# Reshaping a nanobody against a Halorubrum DUF7344 protein

The surface this nanobody covered on its target, a DUF7344 domain-containing protein from Halorubrum, was mostly helical. Arginines, histidines and acidic residues made much of it polar, while a stretch near the C-terminus offered small and nonpolar side chains.

Target sequence: MTDTDTSLATLFDVLSHARRRSIILAVACAPAGVQLRTVAEFQYAIEHDVTPTAAATRSVTILQTNLKRSHLEPLEAAGCITRSGDRLHAGPTHGWALALIAVGALVGA

Starting nanobody: QVQLVESGGGLVQAEGSLRLSCLVSGDTISSSIAGWYRQAPGKQREFVARIYDYPDEDYADSVRGRFTISKDNSKKTLYLQMGSLQPEDTAVYYCRLLSLWIYWGQGTQVTVSS

Predicted starting complex, target first:
């Protein structure tokens, strides 16, 4: 019910952040859920153009903290993800969020 | 449609300074992750610096304290201020924008003579 009440404008606003779009995509690739630490490792690798195994532990921890403090709550509030501890899962609006990301890629590219 | 154009490269003596610019067209630099990378001949491309929103910046250890990344959202321009340049900084420098997609510029050559 509440997830279908999330406005399209709210989804556009939440998804304006690159790191939030990356979280949505990471969750899409992990039907059983994905650990926040794993998301941070891949995000670090993407941001620094390195393999995940080359990521420095402290630098990944700093990125993980940023994701947790700045990005998880807006995504949860919009229904895009849910959390079980530090494991992230698709929320009720995740499909809509993915669709908007895909449309944005087509019109922006 | 998204294009990144680097400028500001050139030949400079050791201990000198250069400022690189990267103009972004067709997208916004706001809320995107922007960075600089470099590739010396015969070597793998390596990370130099990235910025999301100040003060969320990070640098490769080899350039920390000497290079400063910044951006001007209104001018859609990413900058790299390079100081205390050494011959090992010689490379082609590329800007990169991580938005919905990864976009790369064409590169600008920086050559530091000893």

Every structure here, like every gain, loss or tie, was computed rather than measured. A script chose the swaps, and each round was compared with the best design so far, called the reference. Swaps always refer to the nanobody, whose residues are numbered sequentially rather than by an antibody scheme.

Round 1. G26D changed a CDR1 glycine that grazed target G108, and D58Y replaced a CDR2 aspartate hydrogen-bonded to target H48. The pair was predicted to be very damaging and was dropped. No reliable binding pose emerged, so the contacts offered no explanation.

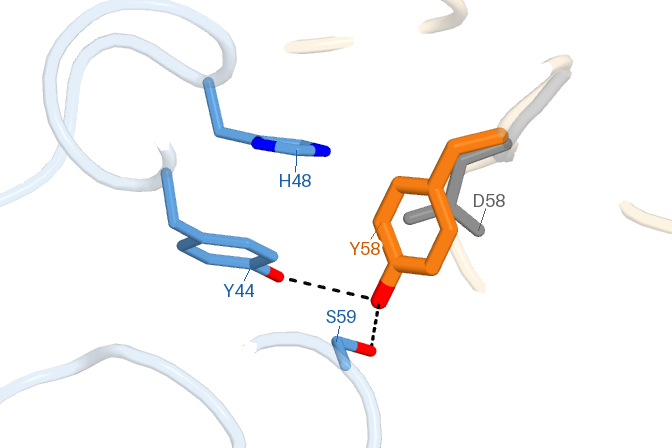
D58Y near target Y44, H48 and S59, with the old side chain gray, the new one orange and target residues blue. Throughout, dashed lines are the polar contacts of just the one model drawn; a bond that most other predictions lack is treated as absent in the text.

Round 2. D58Y, again replacing the partner of target H48, came with L100Y in CDR3, where leucine lay against target R21, G104 and A105. Predicted binding was improved, making this the reference. Y58 rested on target H48 and hydrogen-bonded to S59, while Y100 kept the leucine's contacts and added target I101. The larger ring may have covered that patch better. The result also cast suspicion on G26D in round 1.

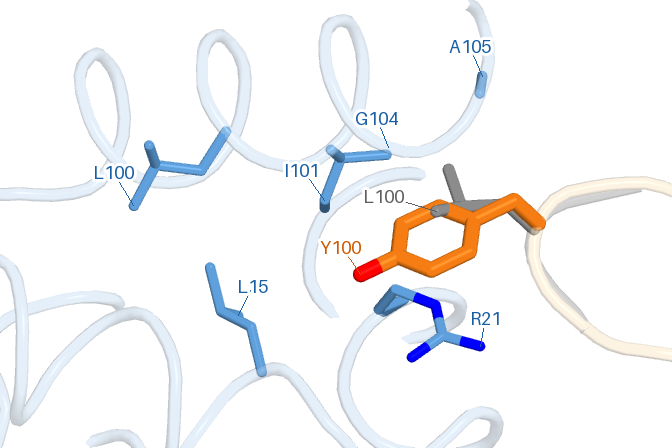
L100Y beside target R21, I101, G104 and A105.

Round 3. S31G removed a CDR1 side chain hydrogen-bonded to target H17, and W101L replaced a CDR3 tryptophan that touched target A105 and A109 and bonded to the A105 backbone. The swaps were predicted to be helpful, and both were kept. G31 preserved a backbone hydrogen bond with target A18, L101 maintained the packing, and binder V2 gained a backbone bond with target G108. Smaller side chains perhaps let the nanobody settle closer.

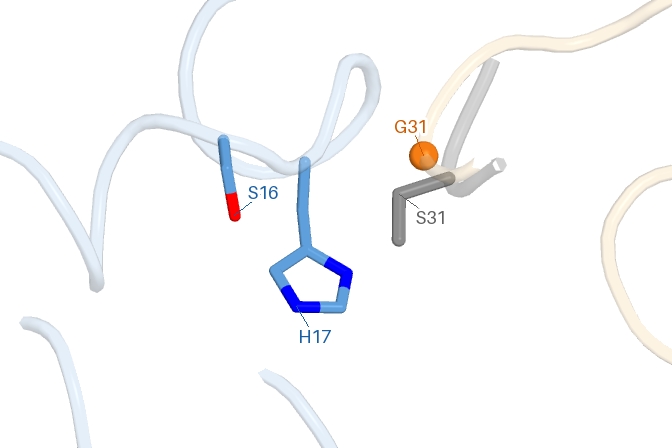
S31G next to target S16 and H17.

Round 4. Y52R replaced a CDR2 tyrosine that bonded to target H17 and leaned on R19 and H71, while L101Q altered the contact with target A105 and A109. Predicted binding was sharply reduced, and the reference stood. The variant could not be placed with confidence. Repulsion from target R19 and the loss of nonpolar packing were both plausible causes.

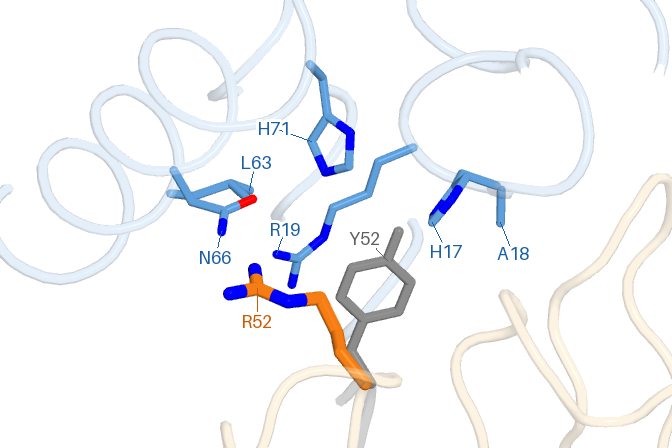
Y52R, laid onto the earlier pose, near target H17, R19 and H71.

Round 5. P55G changed a CDR2 proline with no lasting target contact, Y58E replaced the ring at target H48 and S59, and Y100L replaced the one reaching target I101. This set was predicted to be very harmful and was discarded. No dependable pose remained. Losing Y100 may have mattered, as may loosening CDR2 with glycine.

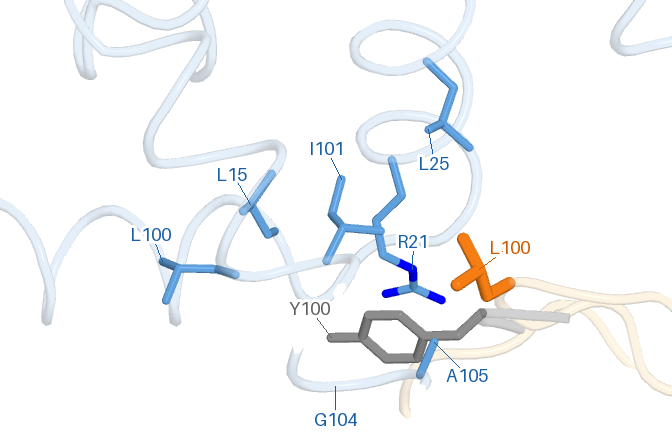
Y100L beside target R21, I101, G104 and A105.

Round 6. I33R in CDR1 and L98H in CDR3 replaced nonpolar residues lying against target E47, with the leucine also on I46, while Y58V removed the ring at target H48. Predicted binding was greatly reduced, so none was kept. With no trustworthy pose, crowding by the long arginine was only one possible cause.

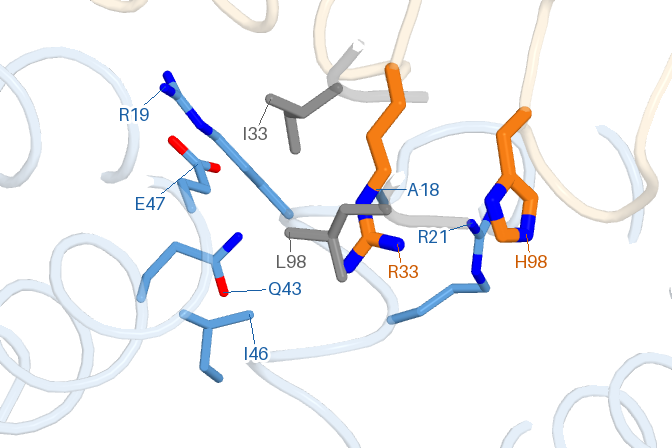
I33R and L98H among target A18, R19, I46 and E47.

Round 7. Y52W enlarged the ring at target H17, R19 and H71, D56Q neutralized a CDR2 salt-bridge partner of target R19, and L98W added bulk at target I46 and E47. Together they were predicted to be strongly damaging, leaving the reference in place. W98 reached additional target residues, A18, R19 and S22, but W52 held only R19 and Q56 made no stable contact. The extra packing apparently could not repay the lost polar interactions.

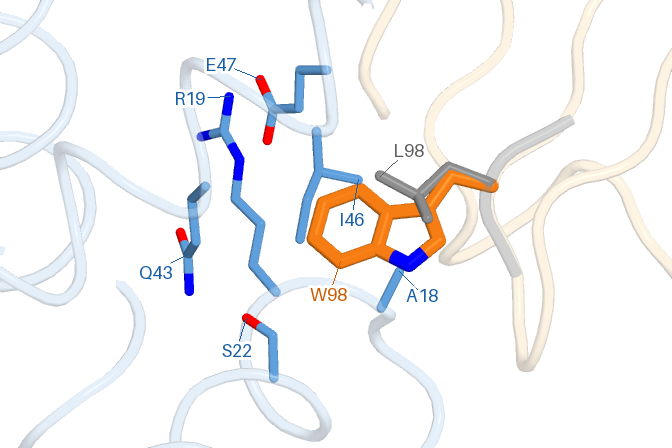
L98W among target A18, R19, S22, I46 and E47.

Round 8. S32N lengthened a CDR1 serine that brushed target A18, and Y58D put aspartate back where tyrosine had met target H48 and S59. Predicted to be advantageous, the pair entered the reference. N32 hydrogen-bonded to target R21, D58 to target H48, and binder Y52 to target H71. An amide oxygen is a natural acceptor for arginine, which may explain part of the gain. Position 58 evidently did not need a ring.

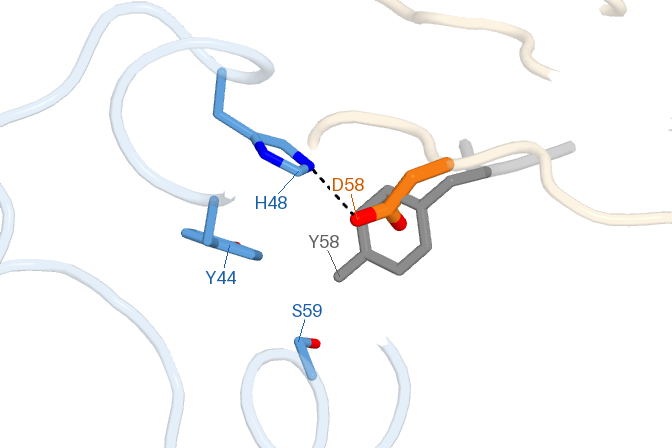
Y58D near target Y44, H48 and S59.

Round 9. N32D gave a charge to the hydrogen-bond partner of target R21, and Y100L shrank the residue covering target R21, I101, G104 and A105. Predicted binding was much reduced, and both swaps were rejected. Yet D32 formed a salt bridge with target R21, and the leucine kept the tyrosine's neighbors. Binder V2 and Y103, however, let go of target G108, suggesting a shift in pose that outweighed the attractive charge pair.

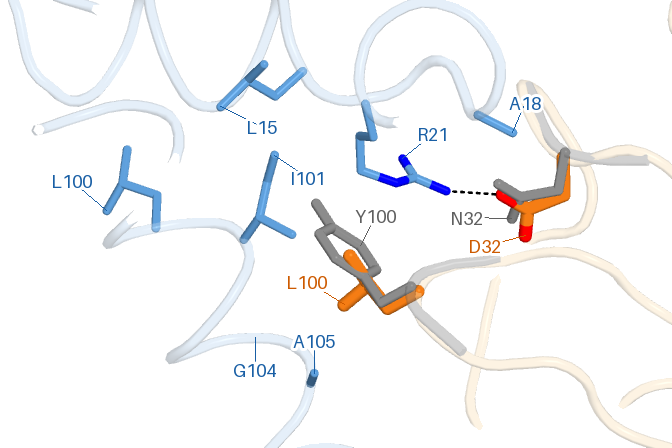
Y100L and N32D around target A18, R21, I101 and A105.

Round 10. Within CDR3, S99D changed a residue with a backbone hydrogen bond to target R21, and Y103V removed a ring resting on target G108. The combination was predicted to be highly harmful and was set aside. It gave no convincing pose. Valine may have been too short to cover the glycine, or aspartate may have disturbed the loop.

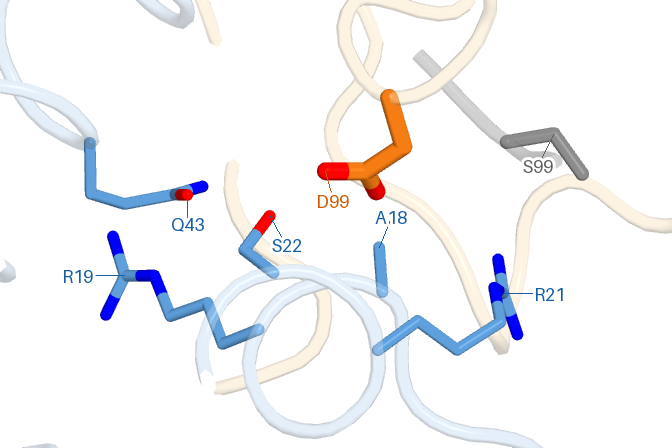
S99D, laid onto the earlier pose, near target A18, R21 and S22.

Round 11. Y52E replaced the tyrosine touching target R19 and bonded to H71, while L98A trimmed the leucine on target I46. Predicted binding was reduced, so the reference held. E52 made a salt bridge with target R19, and A98 only skimmed target A18. The new bridge seemingly did not make up for what was surrendered.

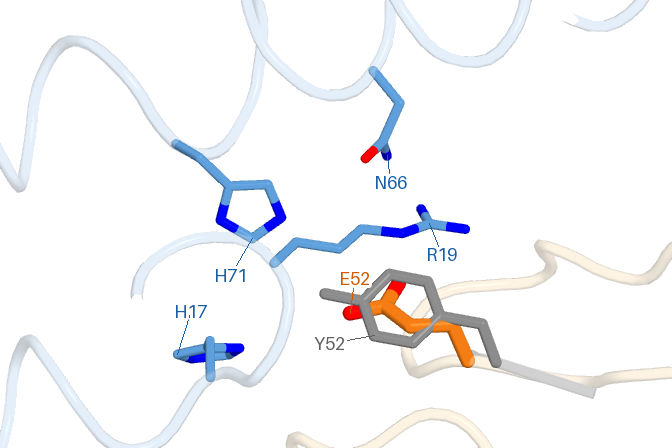
Y52E near target H17, R19, N66 and H71.

Round 12. R50M replaced a CDR2 arginine that paired with target E47 but sat near the positive target R19, and L101I reshaped the residue on target A105. The swaps were predicted to be tolerated, with essentially no change, and were not carried forward. Both new side chains made only faint contact. Relief from repulsion may have offset the lost salt bridge.

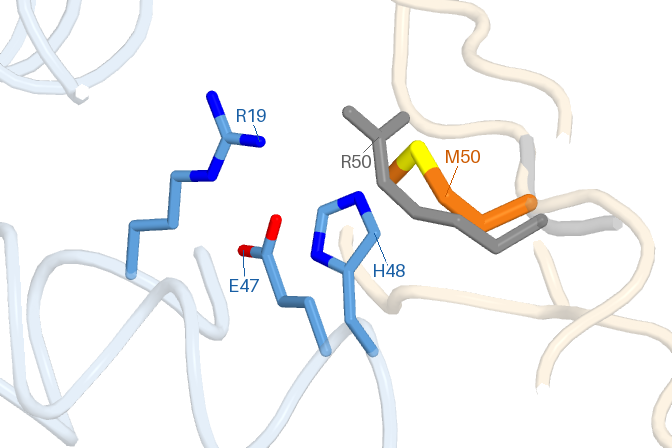
R50M beside target R19, E47 and H48.

Round 13. R50V removed that same arginine between target E47 and R19, Y52S removed the ring at target R19 and H71, and L98S shortened the residue on target I46. Predicted binding was improved, and all three joined the reference. The new side chains hardly reached the target, but binder Y54 now lay against target N66, S70 and H71. Clearing bulk and positive charge probably let CDR2 seat differently, though no single swap could take the credit.

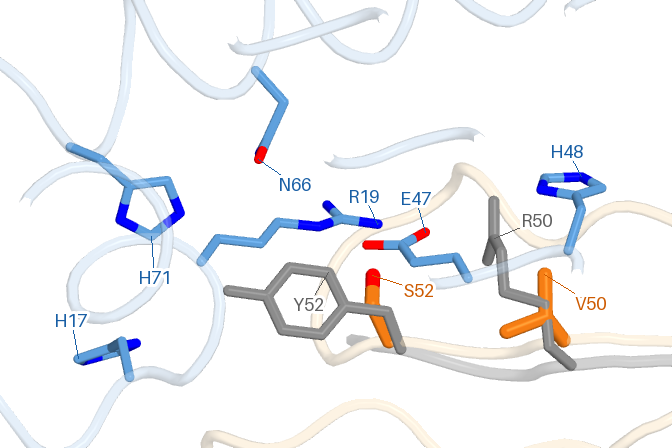
R50V and Y52S among target R19, E47, N66 and H71.

Round 14. S52K lengthened the serine at the edge of target R19, and Y100N replaced the ring spanning target R21, I101, G104 and A105. Predicted to be severely damaging, the variant was dropped. No pose was reliable, but lysine could have repelled target R19, and asparagine offered little surface for packing.

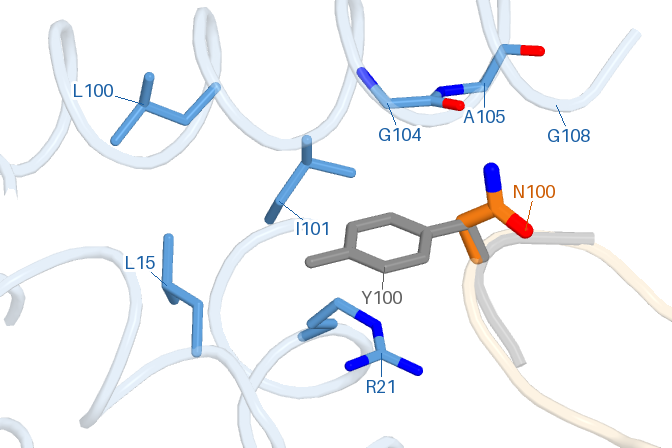
Y100N beside target R21, I101, G104 and A105.

Round 15. V50G deleted a side chain grazing target E47 and H48, while Y54I replaced the CDR2 ring on target N66, S70 and H71. These swaps were predicted to be harmful and were not adopted. G50 had no persistent contact, and I54 lost both the packing and the hydrogen bond at target H71. That loss, or a more flexible backbone, may have outweighed polar contacts gained elsewhere.

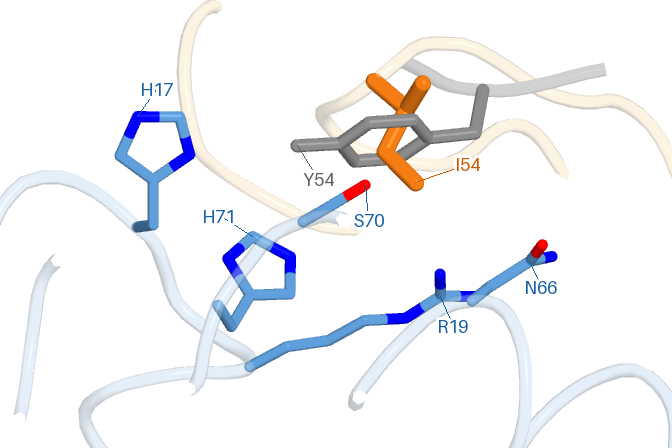
Y54I against target N66, S70 and H71.

Round 16. N32R changed the partner of target R21, L101G stripped the side chain on target A105, and Y103F removed the hydroxyl from a tyrosine bonded to the backbone of target G108. Predicted binding was steeply reduced, and the reference stayed. No credible pose appeared. Like charges meeting, lost packing and a lost hydrogen bond could each have contributed.

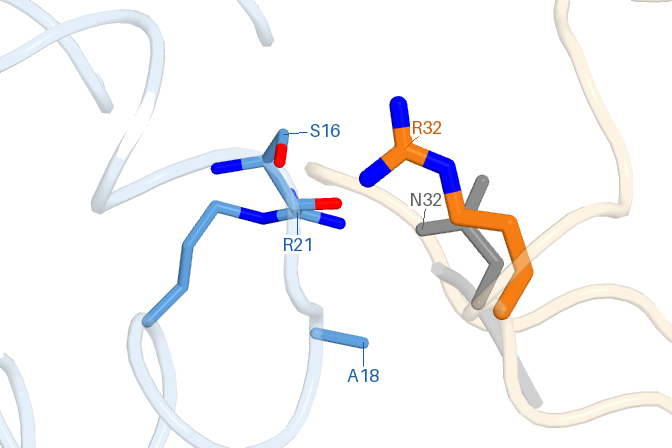
N32R, laid onto the earlier pose, near target S16, A18 and R21.

Round 17. N32Y put a ring in place of the amide bonded to target R21, and D58N neutralized the aspartate bonded to target H48 and S59. The pair was predicted to be very harmful and was discarded. The pose was too uncertain to show whether added bulk or missing charge was responsible.

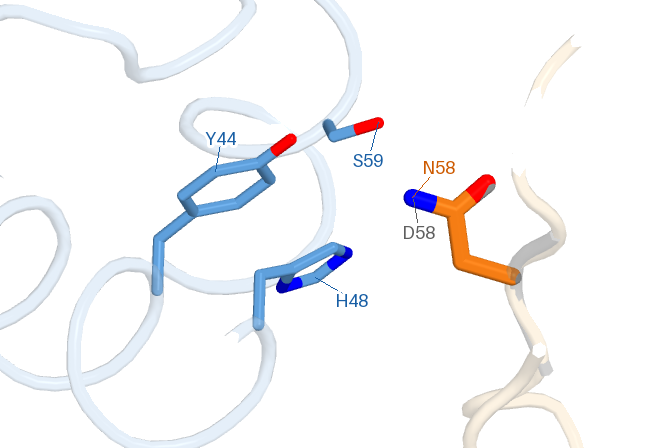
D58N, laid onto the earlier pose, near target Y44, H48 and S59.

The best design overall came from round 13 and carried S31G, S32N, R50V, Y52S, L98S, L100Y and W101L. Its predicted binding was greatly improved over the start, and its interface was modelled with confidence.

Final nanobody: QVQLVESGGGLVQAEGSLRLSCLVSGDTISGNIAGWYRQAPGKQREFVAVISDYPDEDYADSVRGRFTISKDNSKKTLYLQMGSLQPEDTAVYYCRLSSYLIYWGQGTQVTVSS

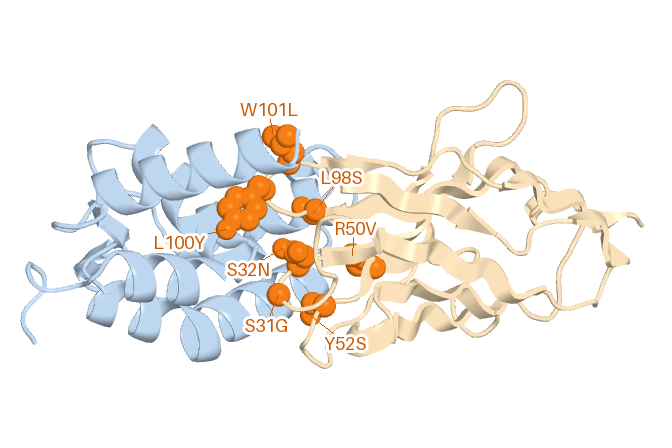
The final complex, with the target pale blue, the binder pale orange and side chains that differ from the start as orange spheres.

Because swaps always came in groups, the preferences at each position remained inferences. The predictions favored tyrosines at binder position 100, over target R21 and the I101 to A105 patch, at 54, against target N66, S70 and H71, and at 103, on target G108. They favored a nonpolar residue at 101 beside target A105. Polar contacts came from asparagine at 32 for target R21, aspartate at 56 for target R19 and aspartate at 58 for target H48 and S59. Binder I33, Y37, F47 and R96 held the target's I46 to D49 stretch.

Between these anchors, the predictions favored small residues: glycine at 31, and valine at 50 together with serines at 52 and 98. They disfavored positive charge near target R19 and R21, extra bulk at 32, 52 and 98, and loss of the anchoring tyrosines. Nor did they reward new salt bridges that came at the expense of contacts elsewhere.